# Side-chain replacements in a helical minibinder against MraZ

The starting design was a minibinder of 74 residues that laid two helices against the transcriptional regulator MraZ from Nitrospinota. All structures and binding outcomes described here were computed by a predictive model, and none was measured in an experiment.

Target sequence, possibly a single domain of the protein: MNGFLGTYQTSLDDKGRFNVPVKFRSVLEKECTSQLVMTYMNGYLIVFPQKEWARNKERLQDLDTTNNDDRKKIRKIVSRAVEVEIKSGKLLIPANQRDTAEIDVQGEIVLVGMLESFEIWSKQRWLEAEQDED

Starting binder sequence: DEEEEQELKMFENTMGLILELIGKPMAKIEKIFEEAAENNGKLSPEQEKKLAKQLRKLIRHMKWLPELIEDFLQ

A model of the two together, with the target as the first chain:
């Protein structure tokens, strides 16, 4: 199975852009797209190729949840989604997404491949999550 | 070239991240062995459990190195 694999640390430039790893760009080239969707998910940002976002959105909308907490989380994920595009190997994290994920311009981030998507974490938040998994 | 330089920097940063994750379990292991040395070289069952936990953390984090290195060498 092909997909986004691996974990990388990089940083944002002064405009909030980061270099997308070559291996992640290769996945997108195979799907012939530079169009992505970025949203916030409980402490980190998650990025999908447009095609995978459409599939995931349909699944979320088909769920009949009676759990109000789960419904609120799903609504926030969908309402916070923004379209983004890789330009010259870089991806911009919009300011609202940076603020929500506690990521500063020029700050350090961790990129985590999740097969059909990848995650963007502030380095500090990612380290706390990894170390708390004791 | 610029792309190669950026990939090298990302590799270096990611190597540093792995080393940072290894540091805490290594320190806890060292402390366990220091306590065992004070107790005639013996580990209690509780200390054995803590040691195994920290060793598993080391293994988990160290498994990333071969993959990261192989990817970079490609």
């Amino acid at each position: 199975m092909n997909g986004f694999l691996g974990t990388y640390q990089t940083s944002l430039d002064d405009k909030g852009r980061f270099n997308v790893p070559v291996k992640f760009r290769s996945v997108l080239e195979k799907e012939c797209t530079s169009q992505l969707v970025m949203t916030y998910m409980n402490g980190y940002l998650i990025v999908f190729p447009q095609k995978e976002w459409a599939r995931n959105k349909e699944r979320l909308q088909d769920l009949d949840t009676t759990n109000n907490d789960d419904r609120k989380k799903i609504r926030k994920i969908v309402s916070r989604a923004v379209e983004v595009e890789i330009k010259s190997g870089k991806l911009l994290i919009p300011a609202n997404q940076r603020d929500t994920a506690e990521i500063d311009v020029q700050g350090e981030i961790v990129l985590v491949g999740m097969l059909e998507s990848f995650e963007i974490w502030s380095k500090q938040r990612w380290l706390e999550a990894e170390q708390d998994e004791d | 070239d610029e792309e190669e330089e950026q990939e090298l920097k990302m590799f270096e940063n990611t190597m540093g991240l792995i080393l940072e994750l290894i540091g805490k379990p290594m320190a806890k292991i060292e402390k366990i062995f220091e306590e065992a040395a004070e107790n005639n070289g013996k580990l209690s069952p509780e200390q054995e459990k803590k040691l195994a936990k920290q060793l598993r953390k080391l293994i988990r984090h160290m498994k990333w190195l071969p993959e990261l290195i192989e990817d970079f060498l490609q």

The binder's first helix crossed the target's strands, with M10 against target Y8, T10, N19 and P21, and L17 among target Q9, V110, K123, W126 and L127. The second helix placed W64 against target T7 and W126. Around these contacts, binder E3, E20 and D71 formed salt bridges with target R25, K123 and K23, respectively, while basic binder residues faced the target's acidic C-terminal end.

Each trial was made from, and compared with, the best design up to that point, called the template.

## Trial 1. Positions 13 and 19

With N13→Q and L19→F, the design ranked better and became the template. Binder N13 had rested against target Q9. The longer glutamine kept that contact, reached target T10 and hydrogen-bonded to S11, which plausibly suited this polar strand. Binder position 19 had no lasting target contact in either form, though its contribution could not be excluded. Binder K57 lost its salt bridge to target D134.

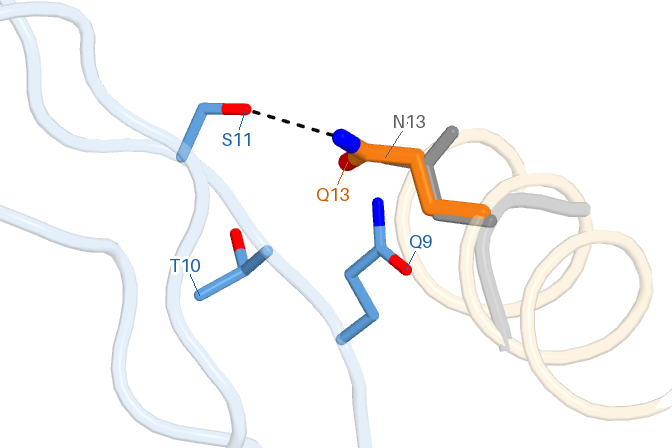
Binder N13→Q beside target Q9, T10 and S11, with the old side chain in gray, the new one in orange and target residues in blue. In every panel, a dashed line is a polar contact in that particular model; only those that persist from model to model count as bonds in the text.

## Trial 2. Positions 6 and 53

The pair Q6→H and K53→Y ranked far worse, and the model could not place the binder reliably. In the template, binder Q6 lay against target N19, and binder K53 formed a salt bridge with target D134. Both replacements put a rigid ring in place of a flexible side chain, and either might have fitted poorly.

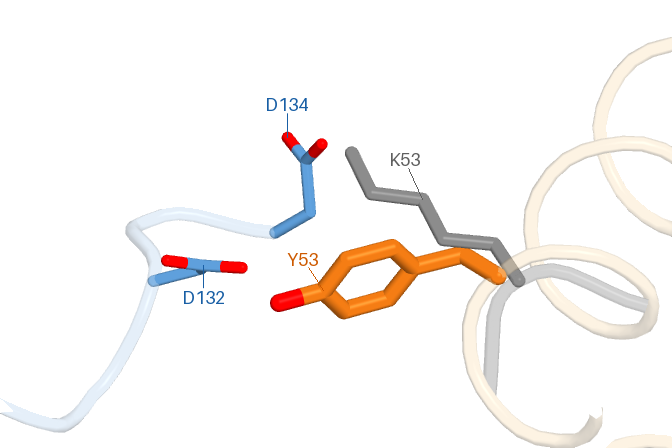
Binder K53→Y near target D132 and D134, overlaid on the template's pose.

## Trial 3. Positions 20 and 21

Introducing E20→R and L21→S gave a design that ranked worse. Binder E20 had paired with target K123, whereas arginine brought a like charge near that lysine, probably turning attraction into repulsion. Binder L21 had covered target W126, L127 and Q131, but serine only grazed L127. The second helix gained contacts with target E130 and D132, while the first lost some with target V22 and L127.

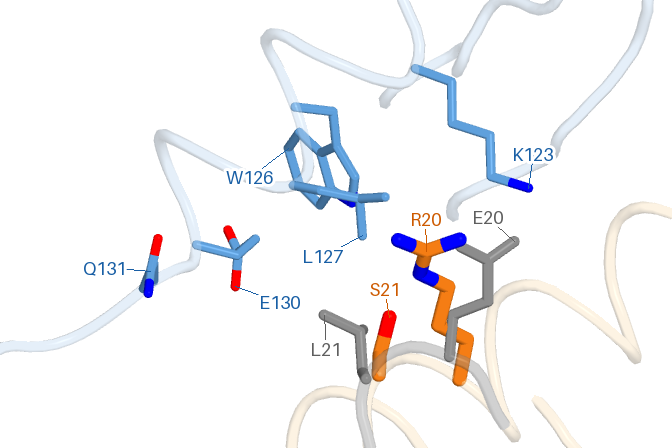
Binder L21→S and E20→R with target K123, W126, L127, E130 and Q131.

## Trial 4. Positions 20 and 21

When the replacements were E20→Q and L21→F, the design ranked far worse and had no dependable binding pose. Glutamine at binder position 20 lacked the charge to pair with target K123, and phenylalanine at 21 may have crowded target W126 and L127. The two effects could not be separated.

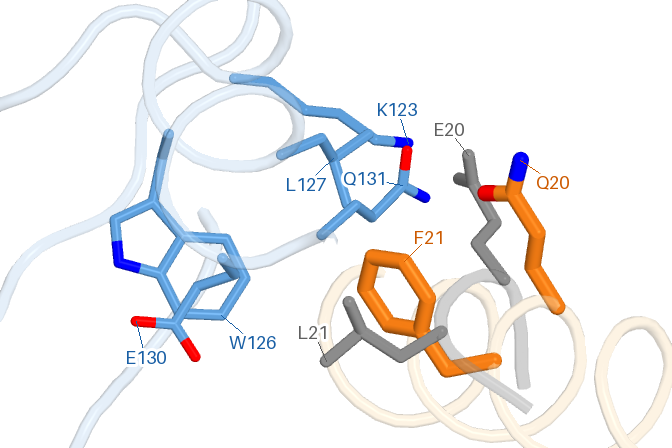
Binder L21→F and E20→Q overlaid on the template's pose, with target K123, W126, L127 and Q131.

## Trial 5. Positions 13, 17 and 28

Together, Q13→L, L17→R and K28→Y ranked far worse, leaving the binder's placement uncertain. Leucine could not reproduce the side-chain hydrogen bond from binder Q13 to target S11. Arginine introduced a charge where binder L17 had nestled against target V110, W126 and L127, close to the positive K123, a likely mismatch. Binder K28 had only brushed target D134.

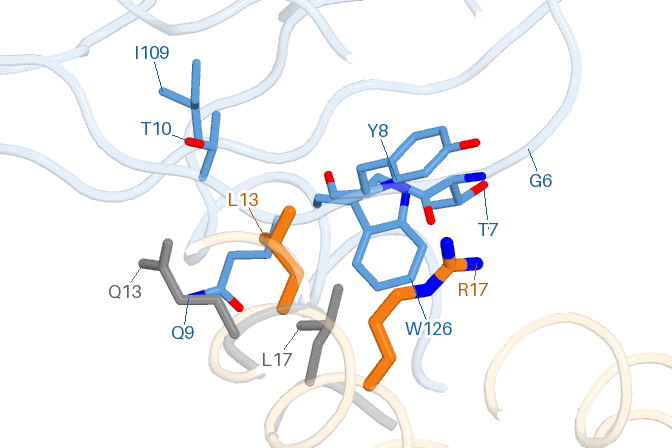
Binder L17→R and Q13→L overlaid on the template's pose, near target Y8, Q9, T10 and W126.

## Trial 6. Positions 28, 53 and 60

A variant carrying K28→Q, K53→E and R60→K ranked about the same, so the template was kept. Binder positions 28 and 53 lost contact with target D134, while K60 formed salt bridges to target E130 and D134 that R60 had not made. The new pairings may have offset the loss, or charge pairs at this edge may have mattered little.

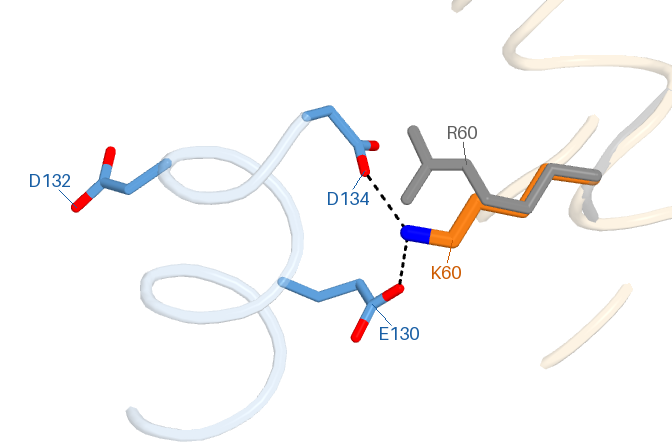
Binder R60→K with target E130, D132 and D134.

## Trial 7. Positions 10, 20 and 57

The combination of M10→F, E20→K and K57→E ranked far worse, and no convincing complex emerged. Flexible binder M10 had fitted among target Y8, T10, N19 and P21, where a ring might not. The other replacements reversed the binder's charges opposite target K123 and D132, respectively, so each could have exchanged a salt bridge for repulsion.

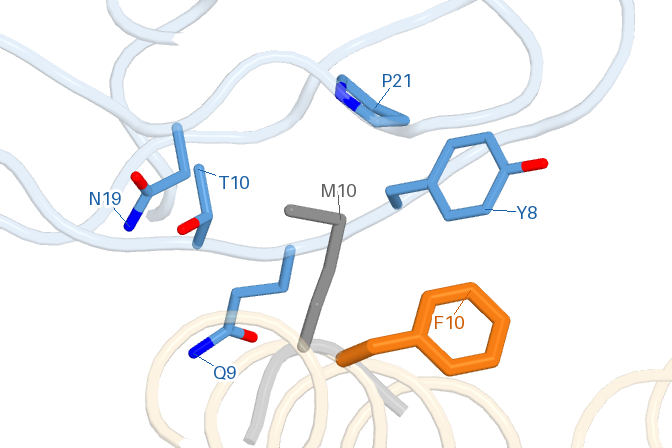
Binder M10→F overlaid on the template's pose, among target Y8, T10, N19 and P21.

## Trial 8. Positions 17 and 20

After L17→T and E20→D, the design ranked far worse, with no reliable pose. Threonine offered less nonpolar surface than binder L17 to the patch around target W126. Aspartate retained the charge of binder E20 but may have been too short to reach target K123. Both residues also favor helices less than those they replaced.

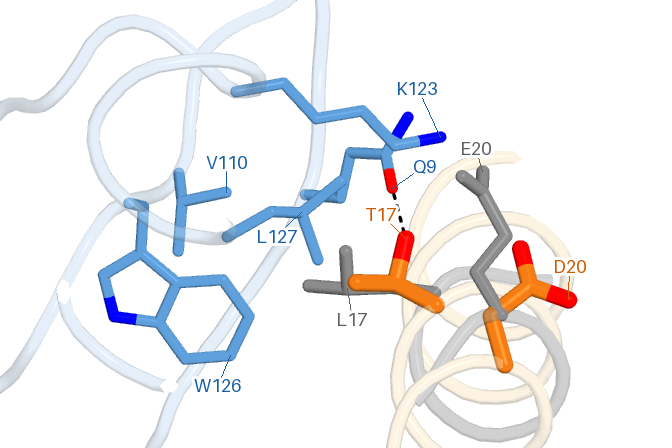
Binder L17→T and E20→D with target Q9, V110, K123, W126 and L127.

## Trial 9. Positions 28 and 57

Replacements K28→V and K57→N left the ranking essentially unchanged and were not retained. Binder position 28 gave up its marginal contact with target D134, and position 57 traded a salt bridge with target D132 for a hydrogen bond to D134. A neutral polar side chain thus seemed adequate there.

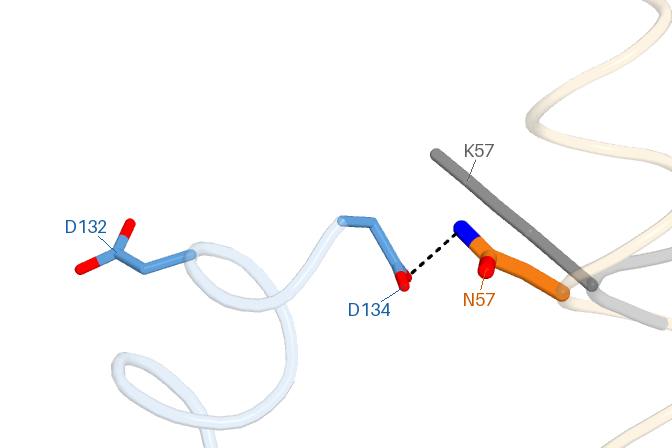
Binder K57→N with target D132 and D134.

## Trial 10. Positions 7 and 53

The design with E7→K and K53→I ranked far worse and could not be positioned with confidence. Binder E7 had accepted a hydrogen bond from the backbone of target V22, which a lysine side chain cannot do. Isoleucine at binder position 53 could not pair with target D134, but that bridge had been lost harmlessly in trial 6, making position 7 the likelier cause.

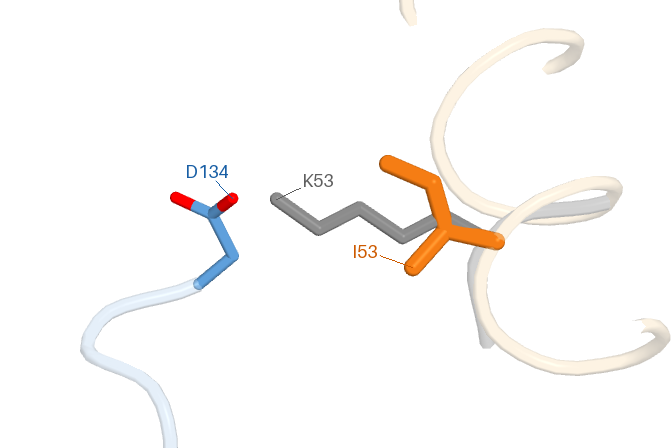
Binder K53→I near target D134, overlaid on the template's pose.

## Trial 11. Positions 17, 53 and 71

Combining L17→F, K53→Y and D71→P produced a variant that ranked far worse, its binding mode unresolved. Phenylalanine may have been too bulky for the space binder L17 filled beside target V110 and W126. The other replacements removed the binder's charges opposite target D134 and K23, and proline could also have distorted the end of the second helix.

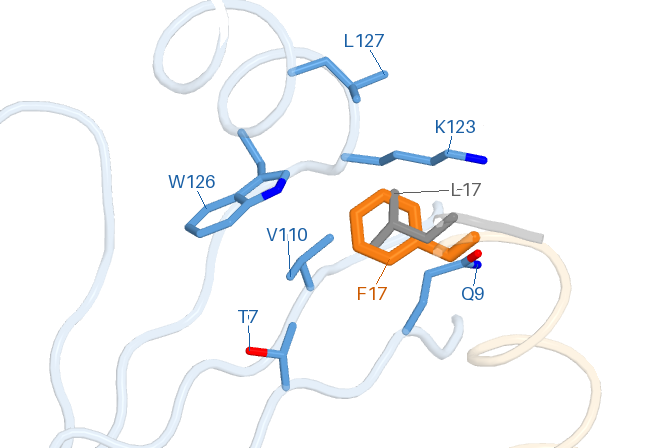
Binder L17→F among target T7, Q9, V110, K123, W126 and L127.

## Trial 12. Positions 24 and 61

The pair K24→Y and H61→Y ranked better and was carried into the template. Binder K24 had scarcely reached target E133, whereas Y24 lay against target Q131 and hydrogen-bonded to it. Binder H61 had lacked a persistent contact, but Y61 hydrogen-bonded to target E130, which binder L21 and R60 now also engaged. Tyrosine's long, hydroxyl-tipped side chain probably suited this polar end of the target helix, though neither replacement was tested alone.

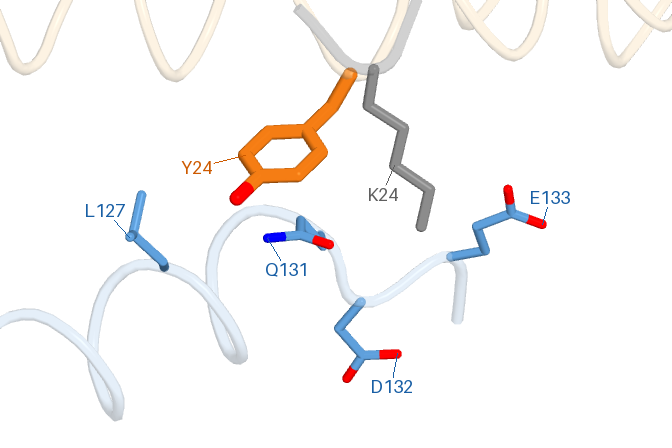
Binder K24→Y with target L127, Q131, D132 and E133.

## Trial 13. Positions 21, 59 and 66

With L21→A, I59→R and P66→A, the design ranked better, and all three replacements entered the template. Binder L21 had touched target W126, L127 and E130, while alanine kept only W126. Binder positions 59 and 66 stayed clear of the target, but removing proline may have regularized the second helix. That helix gained hydrogen bonds from K57 and W64 to the backbone of target E130 and T7, respectively, and a salt bridge from R60 to target E133. The tolerance of alanine suggested that lost bulk at position 21 alone did not explain trial 3.

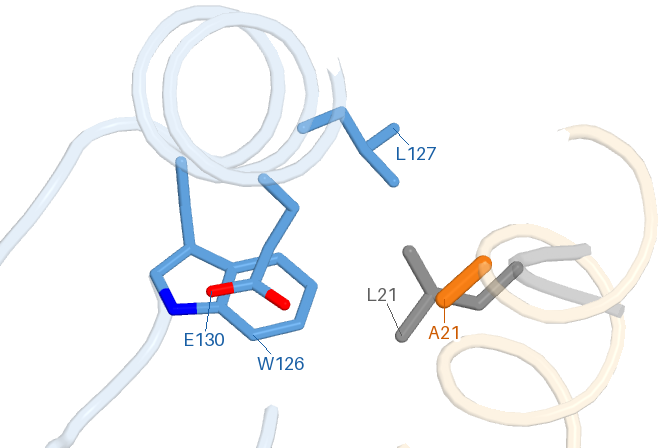
Binder L21→A with target W126, L127 and E130.

## Trial 14. Positions 40, 46 and 53

Little changed in rank with N40→G, E46→K and K53→R, and the template stood. Binder positions 40, in the loop, and 46 had no regular target contact before or after. Arginine at 53 lost the lysine's contact with target D134, and binder Y24 lost its hydrogen bond to target Q131, so neither interaction appeared essential.

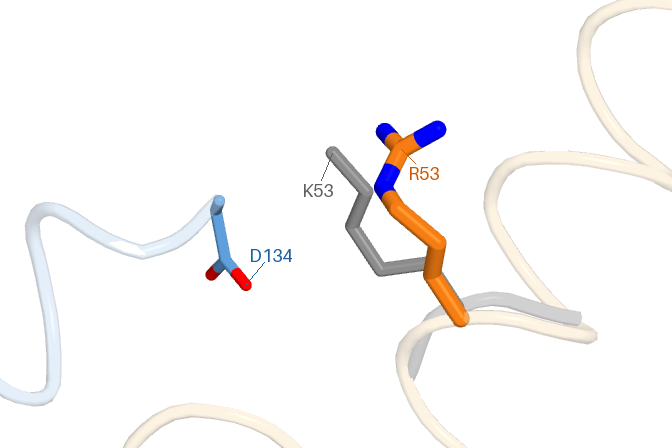
Binder K53→R with target D134.

## Trial 15. Positions 27 and 46

The variant bearing A27→G and E46→K ranked level with the template and was set aside. Neither binder position engaged the target in either form, which probably explained the tolerance of a charge reversal and of glycine within a helix.

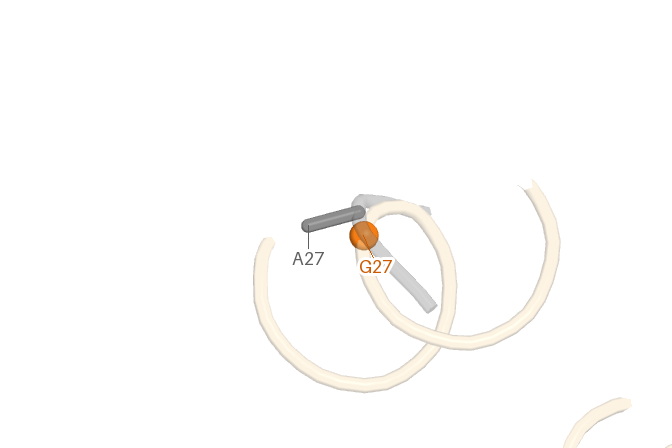
Binder A27→G, with no target residue near enough to be drawn.

## Trial 16. Positions 7, 17 and 57

Taken together, E7→M, L17→E and K57→E ranked far worse, and the model settled on no trustworthy arrangement. The binder's hydrogen bonds from E7 and K57 to the backbone of target V22 and E130 depended on polar groups that were now gone. Glutamate at binder position 17 would also have carried a charge into the largely nonpolar patch around target W126, probably at considerable cost.

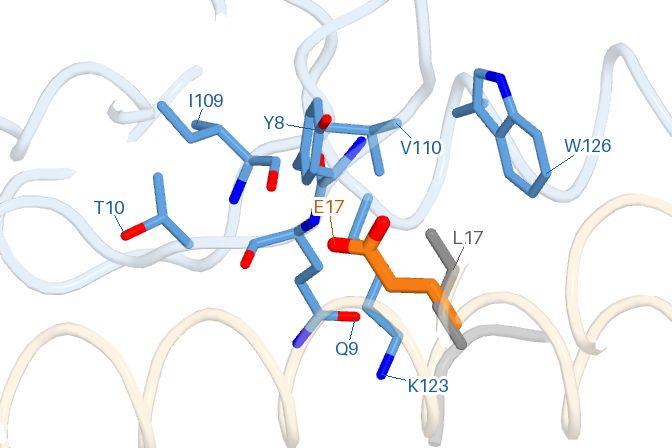
Binder L17→E overlaid on the template's pose, near target Q9, V110, K123 and W126.

## Trial 17. Positions 7, 17 and 71

The replacements E7→L, L17→I and D71→V ranked far worse. Binder L7 no longer held target V22, I17 kept the leucine's other neighbors but missed target V110, and V71 touched target K23 without a salt bridge. Binder Y24 gained contact with target L127 and lost its hydrogen bond to Q131. Losses along both helices may have added up, so isoleucine could not be singled out.

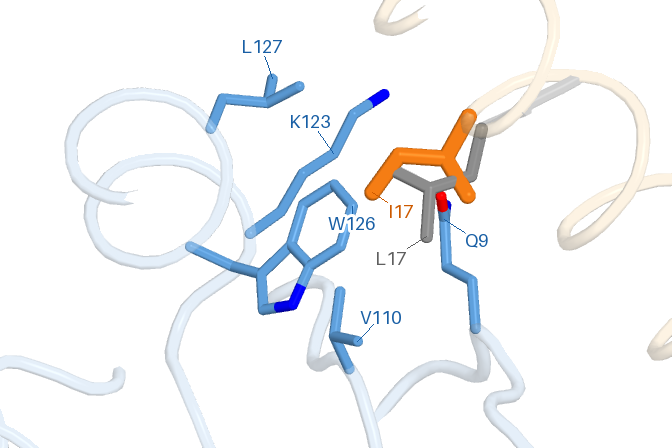
Binder L17→I with target Q9, V110, K123, W126 and L127.

## Trial 18. Positions 1 and 70

With D1→S and E70→A, the design ranked much like the template, which was retained. Neither binder position made sustained contact with the target before or after. Binder Y24 lost its hydrogen bond to target Q131, a change these replacements did not directly explain.

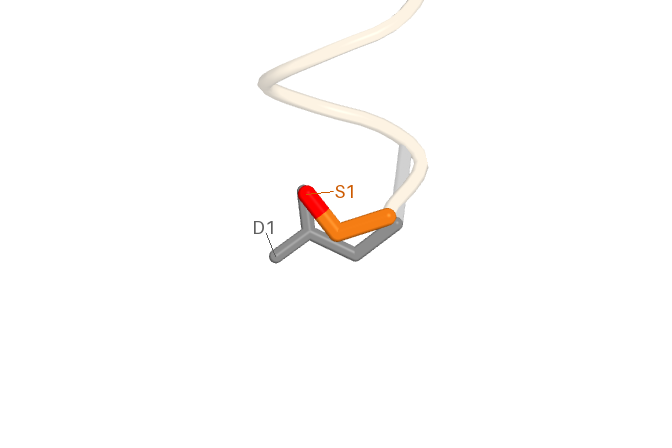
Binder D1→S, with no target residue within drawing range.

## The final design and the target's preferences

The best design was that of trial 13, carrying N13→Q, L19→F, L21→A, K24→Y, I59→R, H61→Y and P66→A. It ranked far better than the starting design, and its interface was predicted with confidence.

Final binder sequence: DEEEEQELKMFEQTMGLIFEAIGYPMAKIEKIFEEAAENNGKLSPEQEKKLAKQLRKLRRYMKWLAELIEDFLQ

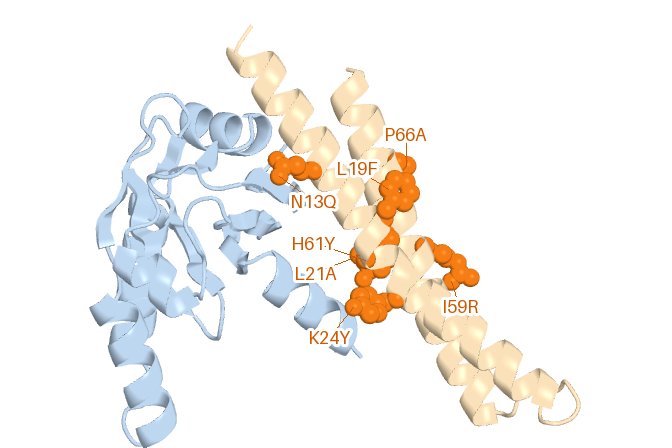
The final complex, with the target in pale blue, the binder in pale orange and side chains differing from the start as orange spheres.

Because replacements were always combined, preferences at single positions remained inferences. The predictions favored a nonpolar core on the binder: leucine at 17 against target V110, W126 and L127, and methionine at 10 beside target Y8 and P21. Binder T14 and W64, never varied, hydrogen-bonded to the target strand's backbone. Around this core, they favored binder glutamates at 7, for the backbone of target V22, and at 20, for target K123, with aspartate at 71 facing target K23. Every variant that altered binder position 7, 17 or 20 ranked worse, usually by far.

The predictions also favored binder glutamine at 13 to reach target S11, tyrosines at 24 and 61 for target Q131 and E130, and a proline-free second helix, with alanine sufficient at 21. Individual salt bridges to the target's acidic tail seemed dispensable. The changes to avoid, on this computed evidence, were charge or altered shape at binder position 17, loss of either glutamate at 7 or 20 and, more tentatively, bulky rings at 10 and 21.